# Recognition of ribosomal protein S12 by a helical minibinder

A lone tyrosine stood at one end of this site on eukaryotic 40S ribosomal protein S12, beside a hydrophobic patch edged with charged residues.

Target sequence: MSDTPAEEVADVPMAEEPAAPGEPMDIMTALQLVLKKAVAHDGLARGLNESVKAIERNNALLCVMAEDCDQPDYTKLIEALCHEHNDVAMIQVTHKLQLGEWAGLCKVDSEGEARKVVGCSCVVVTDYGEETEGLNVLTEYLKTKA

Starting binder, 82 residues: SEEERRRLRELLLFLIRFYKKHPEEGYRILRILVRRWARRYGIEDVEELERYMKEMFEEAREGRISSEEALRRILRRYFGAQ

Here is the predicted structure of the unmutated complex.
Amino acid sequence: MSDTPAEEVADVPMAEEPAAPGEPMDIMTALQLVLKKAVAHDGLARGLNESVKAIERNNALLCVMAEDCDQPDYTKLIEALCHEHNDVAMIQVTHKLQLGEWAGLCKVDSEGEARKVVGCSCVVVTDYGEETEGLNVLTEYLKTKA
Amino acid sequence: SEEERRRLRELLLFLIRFYKKHPEEGYRILRILVRRWARRYGIEDVEELERYMKEMFEEAREGRISSEEALRRILRRYFGAQ
């Protein structure tokens, strides 16, 4: 005869979101921070030829591809290279303009906003630079996808 | 290893087909990769490997042989017949 105290659980809409403090960093924010650090340390290969060279030399830590690449043959080539070179980790982003901005193919104005963005379909990280929360999040994400 | 050779065949076939659509870019990619293949498979004459592969790529692009036949000739000559 153990009575668990009745806990009144109000009907809660499934759409409620957690409060902001302590909110987990999402993977795209983590990727953006990682790419920013890689750019600052000259650790980013941009475009098809530089990416292939980095992969061929076994310097590739991460490959990032844009989903809206209008040349799917390029995406498949990079995928095949990554698999042939010890399964280099891959992650995709939706838009090549977003990847171009994150890869530093842009001008940054006095307010810190990106201007004159050039789209980029593929980049390869060769040096993460500094350990950051973004890198920690990204690394854990890639382990579950491996 | 068997897995490495399977991945090599898939990559080579894809690159041959890629060359058909993008010969200049495909050749740039070929030049980058041929150095790695020469090192990995102990091929001493890297320039000959590059020239032969380009010839086979061009034969396939011009329709004189199929992409699969170009692949087969390259594998037979330099990478063990498959």
């Amino acid at each position: 005869m153990s009575d668990t105290p009745a806990e009144e659980v109000a009907d809660v809409p499934m759409a409620e979101e957690p409060a902001a403090p302590g909110e987990p960093m999402d993977i795209m924010t983590a990727l953006q921070l990682v790419l920013k650090k890689a750019v600052a340390h000259d650790g980013l290969a941009r475009g098809l030829n530089e990416s292939v060279k980095a992969i061929e030399r076994n310097n590739a830590l991460l490959c990032v591809m844009a989903e809206d690449c209008d040349q799917p043959d390029y995406t498949k080539l990079i995928e095949a290279l990554c698999h042939e070179h010890n399964d280099v980790a891959m992650i995709q982003v939706t838009h090549k303009l977003q990847l171009g901005e994150w890869a530093g193919l842009c001008k940054v104005d006095s307010e810190g906003e990106a201007r004159k963005v050039v789209g980029c379909s593929c980049v390869v990280v060769t040096d993460y630079g500094e350990e950051t929360e973004g890198l920690n999040v990204l690394t854990e994400y890639l382990k579950t996808k491996a | 290893s068997e897995e490495e050779r399977r991945r090599l065949r898939e990559l080579l076939l894809f690159l041959i087909r890629f060359y058909k659509k993008h010969p200049e870019e495909g050749y740039r990619i070929l030049r980058i990769l041929v150095r790695r293949w020469a090192r990995r498979y102990g091929i001493e004459d890297v320039e000959e490997l590059e020239r032969y592969m380009k010839e086979m790529f061009e034969e396939a692009r011009e329709g004189r042989i199929s992409s699969e036949e170009a692949l087969r000739r390259i594998l037979r000559r330099y990478f063990g017949a498959q």

Nothing was measured: all structures and effects on binding were computed.

The binder's first two helices covered that tyrosine, Y74, and the target's L48, V52, L77 and L81. Each trial was compared with the template, the best design so far. All changes were in the binder.

## 1. L12I

L12I left predicted binding about the same and was not kept. Neither side chain at this first-helix position made lasting contact with the target.

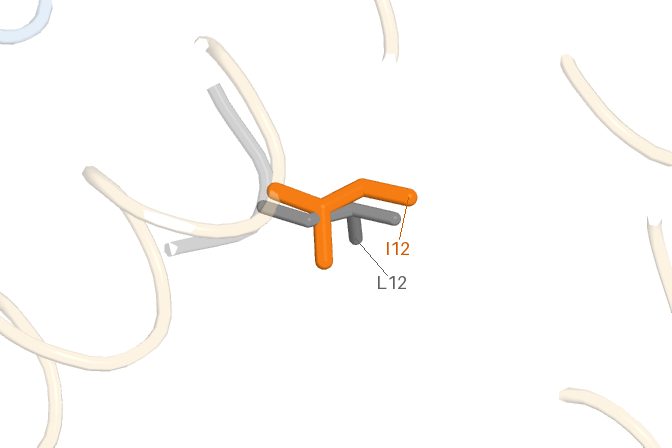
L12I, with the old side chain gray and the new orange; target residues, blue elsewhere, are too distant to appear. Dashes in these pictures mark polar contacts in a single prediction; the description keeps to bonds found in a majority of the models.

## 2. F14R and L33I

The F14R/L33I variant was a stronger predicted binder and became the template. On the first helix, F14 had rested against target D73, K76 and L77; arginine lay along K76, L77 and A80 and hydrogen-bonded to the K76 backbone. On the second, I33 kept leucine's contact with target E56 but lost V52 and L81, while binder R36 replaced R39 in pairing with E56. Neither change could be credited alone.

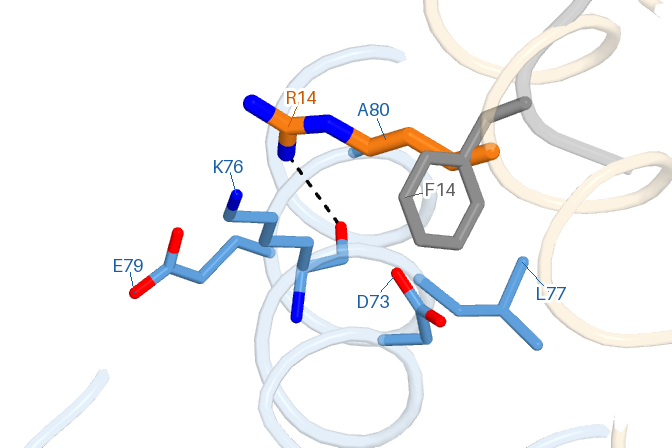
F14R beside target D73, K76, L77, E79 and A80.

## 3. I32D

I32D rendered the binder less potent in the prediction, with no reliable placement on the target. The second-helix isoleucine had covered target V52, K53 and E56. Aspartate probably sacrificed that nonpolar cover while bringing a like charge near E56.

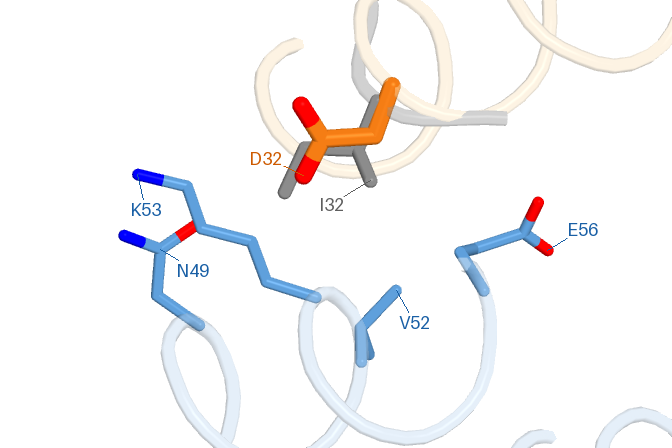
I32D overlaid on the template's pose, with target N49, V52, K53 and E56.

## 4. F18I

With F18I swapped in, predicted binding ended up weaker and the binding geometry uncertain. The first-helix ring had nestled among target L48, D73, Y74 and L77, a space that a shorter, branched side chain probably filled poorly.

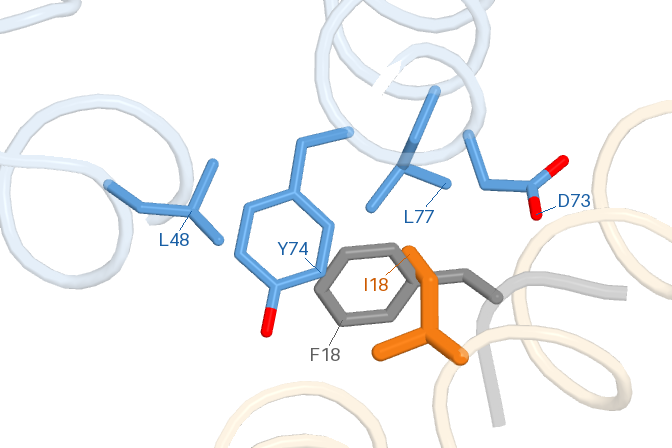
F18I among target L48, D73, Y74 and L77.

## 5. L11G, R14M and L15Y

Together, L11G, R14M and L15Y hurt predicted binding badly. Binder L11 had touched target A80, L81 and E84, R14 had bonded to the K76 backbone, and L15 had met L77. The new contacts were unresolved. Lost packing, a lost hydrogen bond or crowding by tyrosine could each have unsettled the first helix.

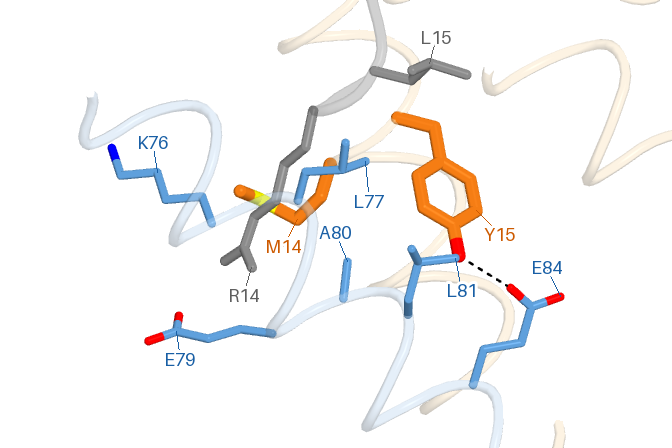
R14M and L15Y near target K76, L77, A80 and L81.

## 6. F18Y

The F18Y variant, set against the template, was a far weaker predicted binder and could not be placed reliably. Only a hydroxyl had been added, suggesting that phenylalanine's niche among target L48, D73, Y74 and L77 tolerated little extra length or polarity.

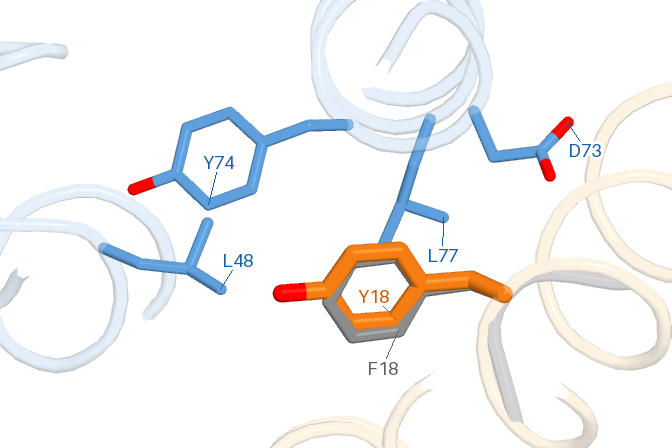
F18Y overlaid on the template's pose, with target L48, D73, Y74 and L77.

## 7. K21E, I33V and R36M

K21E, I33V and R36M lowered predicted potency and left the interface undefined. Binder K21 had paired with target D73, I33 had touched E56, and R36 had formed salt bridges with E56 and E84 and a hydrogen bond with H85. Removing positive charges opposite these acids was a plausible cause, though the effects were not separated.

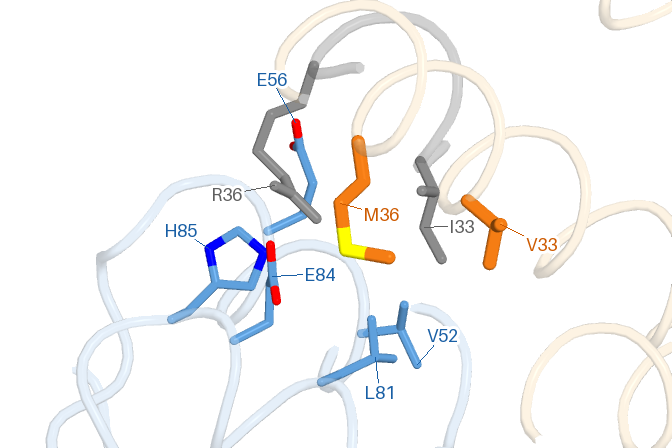
R36M and I33V near target V52, E56, L81, E84 and H85.

## 8. F18V and R36N

Swapping in F18V and R36N gave a weaker predicted binder of uncertain orientation. Valine lacked the ring that had met target L48, Y74 and L77, and asparagine lacked the charge that had engaged target E56 and E84. Either loss might have sufficed.

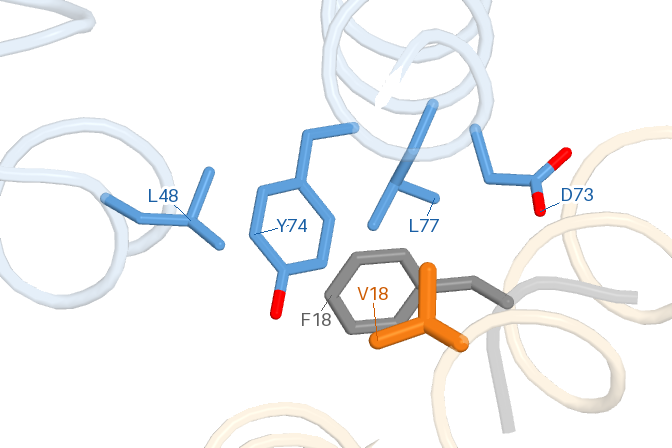
F18V among target L48, D73, Y74 and L77.

## 9. K21R

K21R hurt predicted binding. Lysine, at the end of the first helix, had formed a salt bridge with target D73. Arginine kept the charge but yielded no dependable complex, so the contacts did not explain the loss.

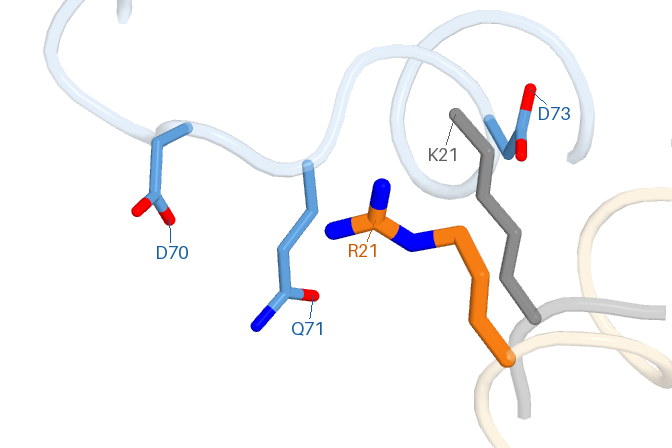
K21R near target D70, Q71 and D73.

## 10. E25Y

The E25Y variant was predicted to bind far more weakly than the template. Glutamate, early in the second helix, had leaned on target L48. The bulky ring may have crowded this edge, although its position remained uncertain.

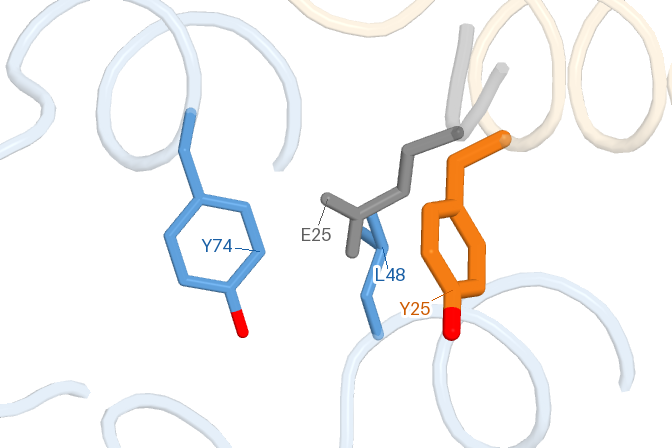
E25Y beside target L48 and Y74.

## 11. W37L

W37L rendered the binder more potent in the prediction and entered the template. The second-helix tryptophan had only grazed target E84, and leucine made no persistent contact. Direct contacts did not account for the gain.

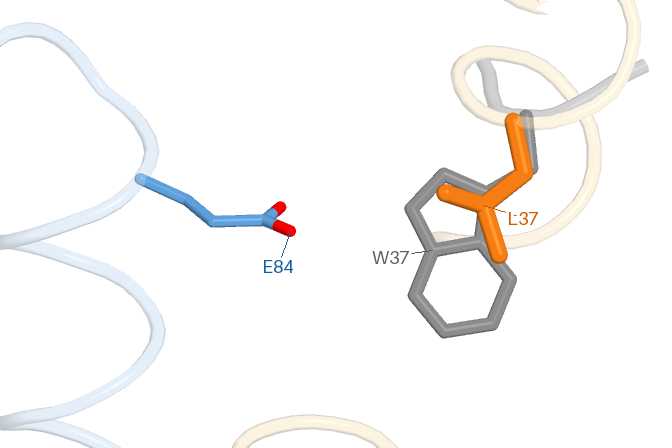
W37L near target E84.

## 12. R36E

With R36E swapped in, modelled binding ended up weaker. Glutamate still touched target E56 but lost arginine's salt bridges to E56 and E84 and its hydrogen bond to H85. Binder R40 gained a bridge to target E84, apparently too little to offset placing an acid among acids.

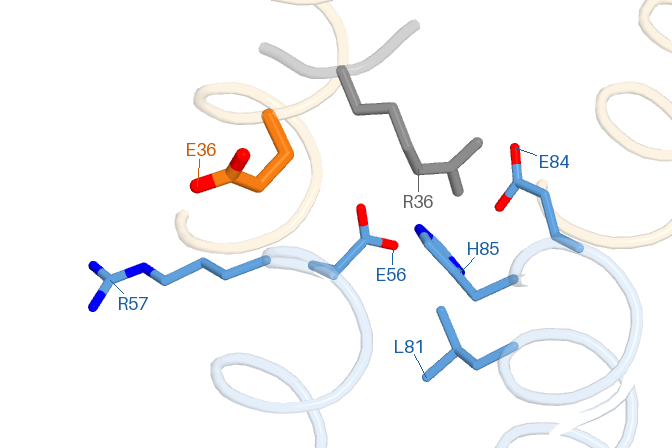
R36E near target E56, R57, L81, E84 and H85.

## 13. R14F and I33L

R14F and I33L, which restored the starting residues, greatly hurt predicted binding. Binder R14 had lain along target K76, L77 and A80, and I33 against E56; their replacements could not be located reliably. The result agreed with trial 2, again without separating the positions.

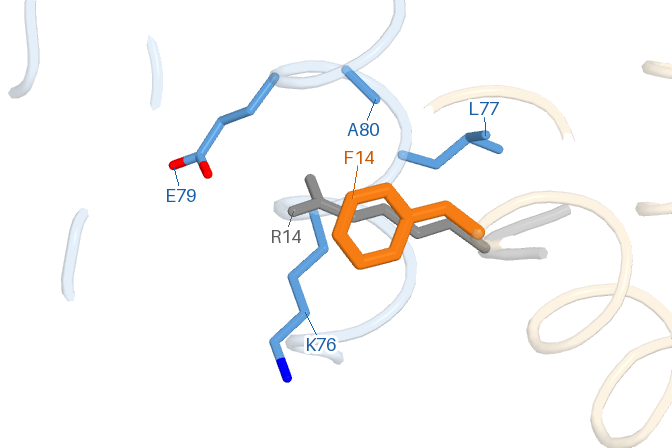
R14F beside target K76, L77, E79 and A80.

## 14. E25L

The E25L variant, set against the template, was a weaker predicted binder. Where glutamate had skimmed target L48 and N49, leucine pressed against both and V52. However, the binder shifted: its R7 lost bonds to target H83 and D87, its L11 left L81, and its R28 approached the like-charged K53. Better local packing apparently cost more elsewhere.

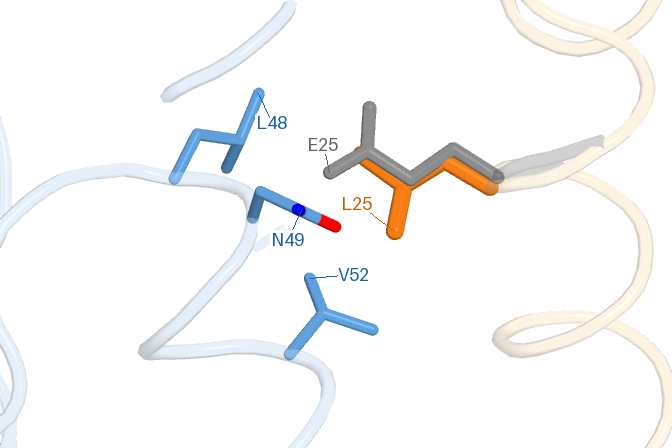
E25L with target L48, N49 and V52, the old binder overlaid on the new pose.

## 15. R14E

R14E made the binder more potent in the prediction and was carried forward. Glutamate retained the contacts with target K76, L77 and A80, while binder R40 gained a salt bridge to target E84. A negative charge may have suited the neighbourhood of K76, although no salt bridge appeared there.

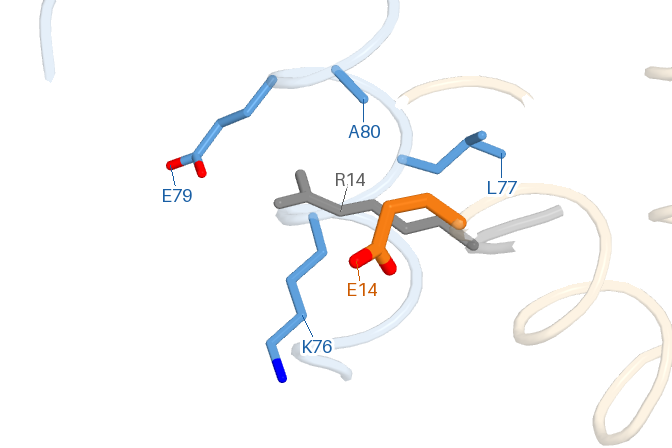
R14E beside target K76, L77, E79 and A80.

## 16. R7N

With R7N swapped in, the binder was predicted to bind much like the template, which stayed unchanged. Asparagine preserved the first helix's hydrogen bond to the target H83 backbone and its contact with E84. Arginine's salt bridge to target D87 thus seemed dispensable.

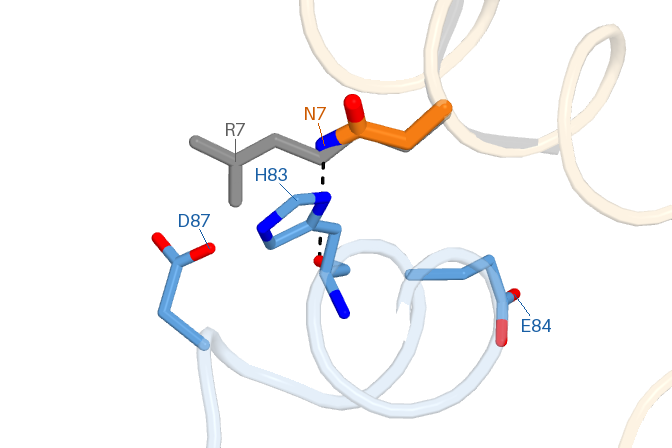
R7N near target H83, E84 and D87.

## 17. E14R and E44R

E14R with E44R hurt predicted binding. Binder R14 kept glutamate's packing and added bonds to target E79 and the K76 backbone, yet binder H22 and E25 lost contact with target Y74. Loop position 44 had no lasting target contact in either form. Trial 15 pointed to position 14 as the likelier cause.

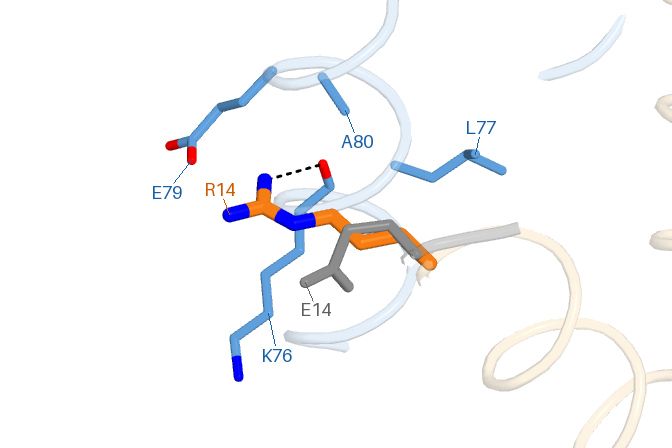
E14R beside target K76, L77, E79 and A80.

## 18. I29V, I32M and R40K

The I29V/I32M/R40K variant was a stronger predicted binder and became the template. Along the second helix, V29 kept target L48 and V52 and added L77, while M32 kept target V52 and K53 and exchanged E56 for N49. Binder K40 preserved arginine's salt bridge and backbone hydrogen bond to target E84. Refitted hydrophobic packing may have helped, but no change was tested alone.

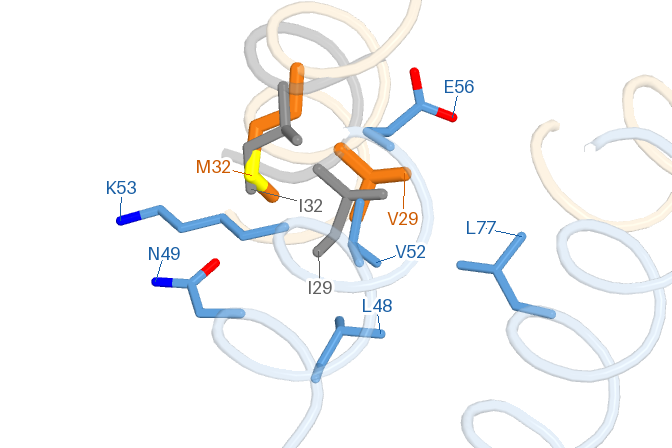
I32M and I29V against target L48, N49, V52, K53, E56 and L77.

## What the target favored

The best design came from trial 18. It carried F14E, I29V, I32M, L33I, W37L and R40K, and was predicted to bind far better than the start, with a well-defined interface.

Final sequence: SEEERRRLRELLLELIRFYKKHPEEGYRVLRMIVRRLARKYGIEDVEELERYMKEMFEEAREGRISSEEALRRILRRYFGAQ

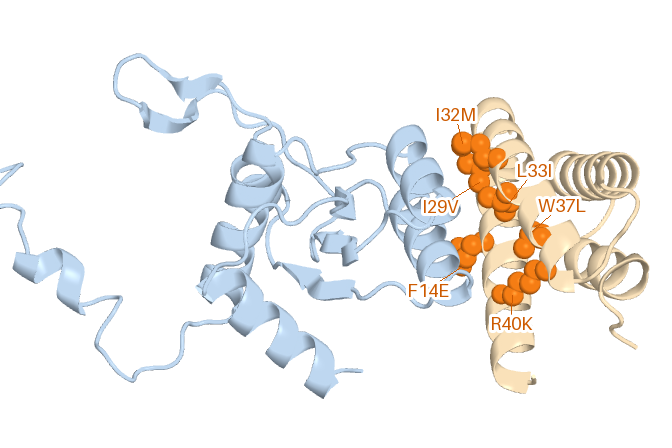
The final complex, target pale blue and binder pale orange, with side chains changed from the start as orange spheres.

The predictions favored a nonpolar centre, with binder L11, L15, F18, V29 and M32 covering target L48, V52, Y74, L77 and L81. Around it they favored positive side chains facing acids: binder K21 at target D73, R36 between E56 and E84, and K40 at E84. Glutamate was preferred at binder positions 14 and 25, and leucine over tryptophan at 37, while position 7 accepted either hydrogen-bond donor tried.

They disfavored replacing the binder's F18, even with tyrosine, placing acids at 32 or 36, exchanging K21 for arginine, and putting leucine or tyrosine at 25. Added local contacts did not improve predicted binding when established ones elsewhere were lost.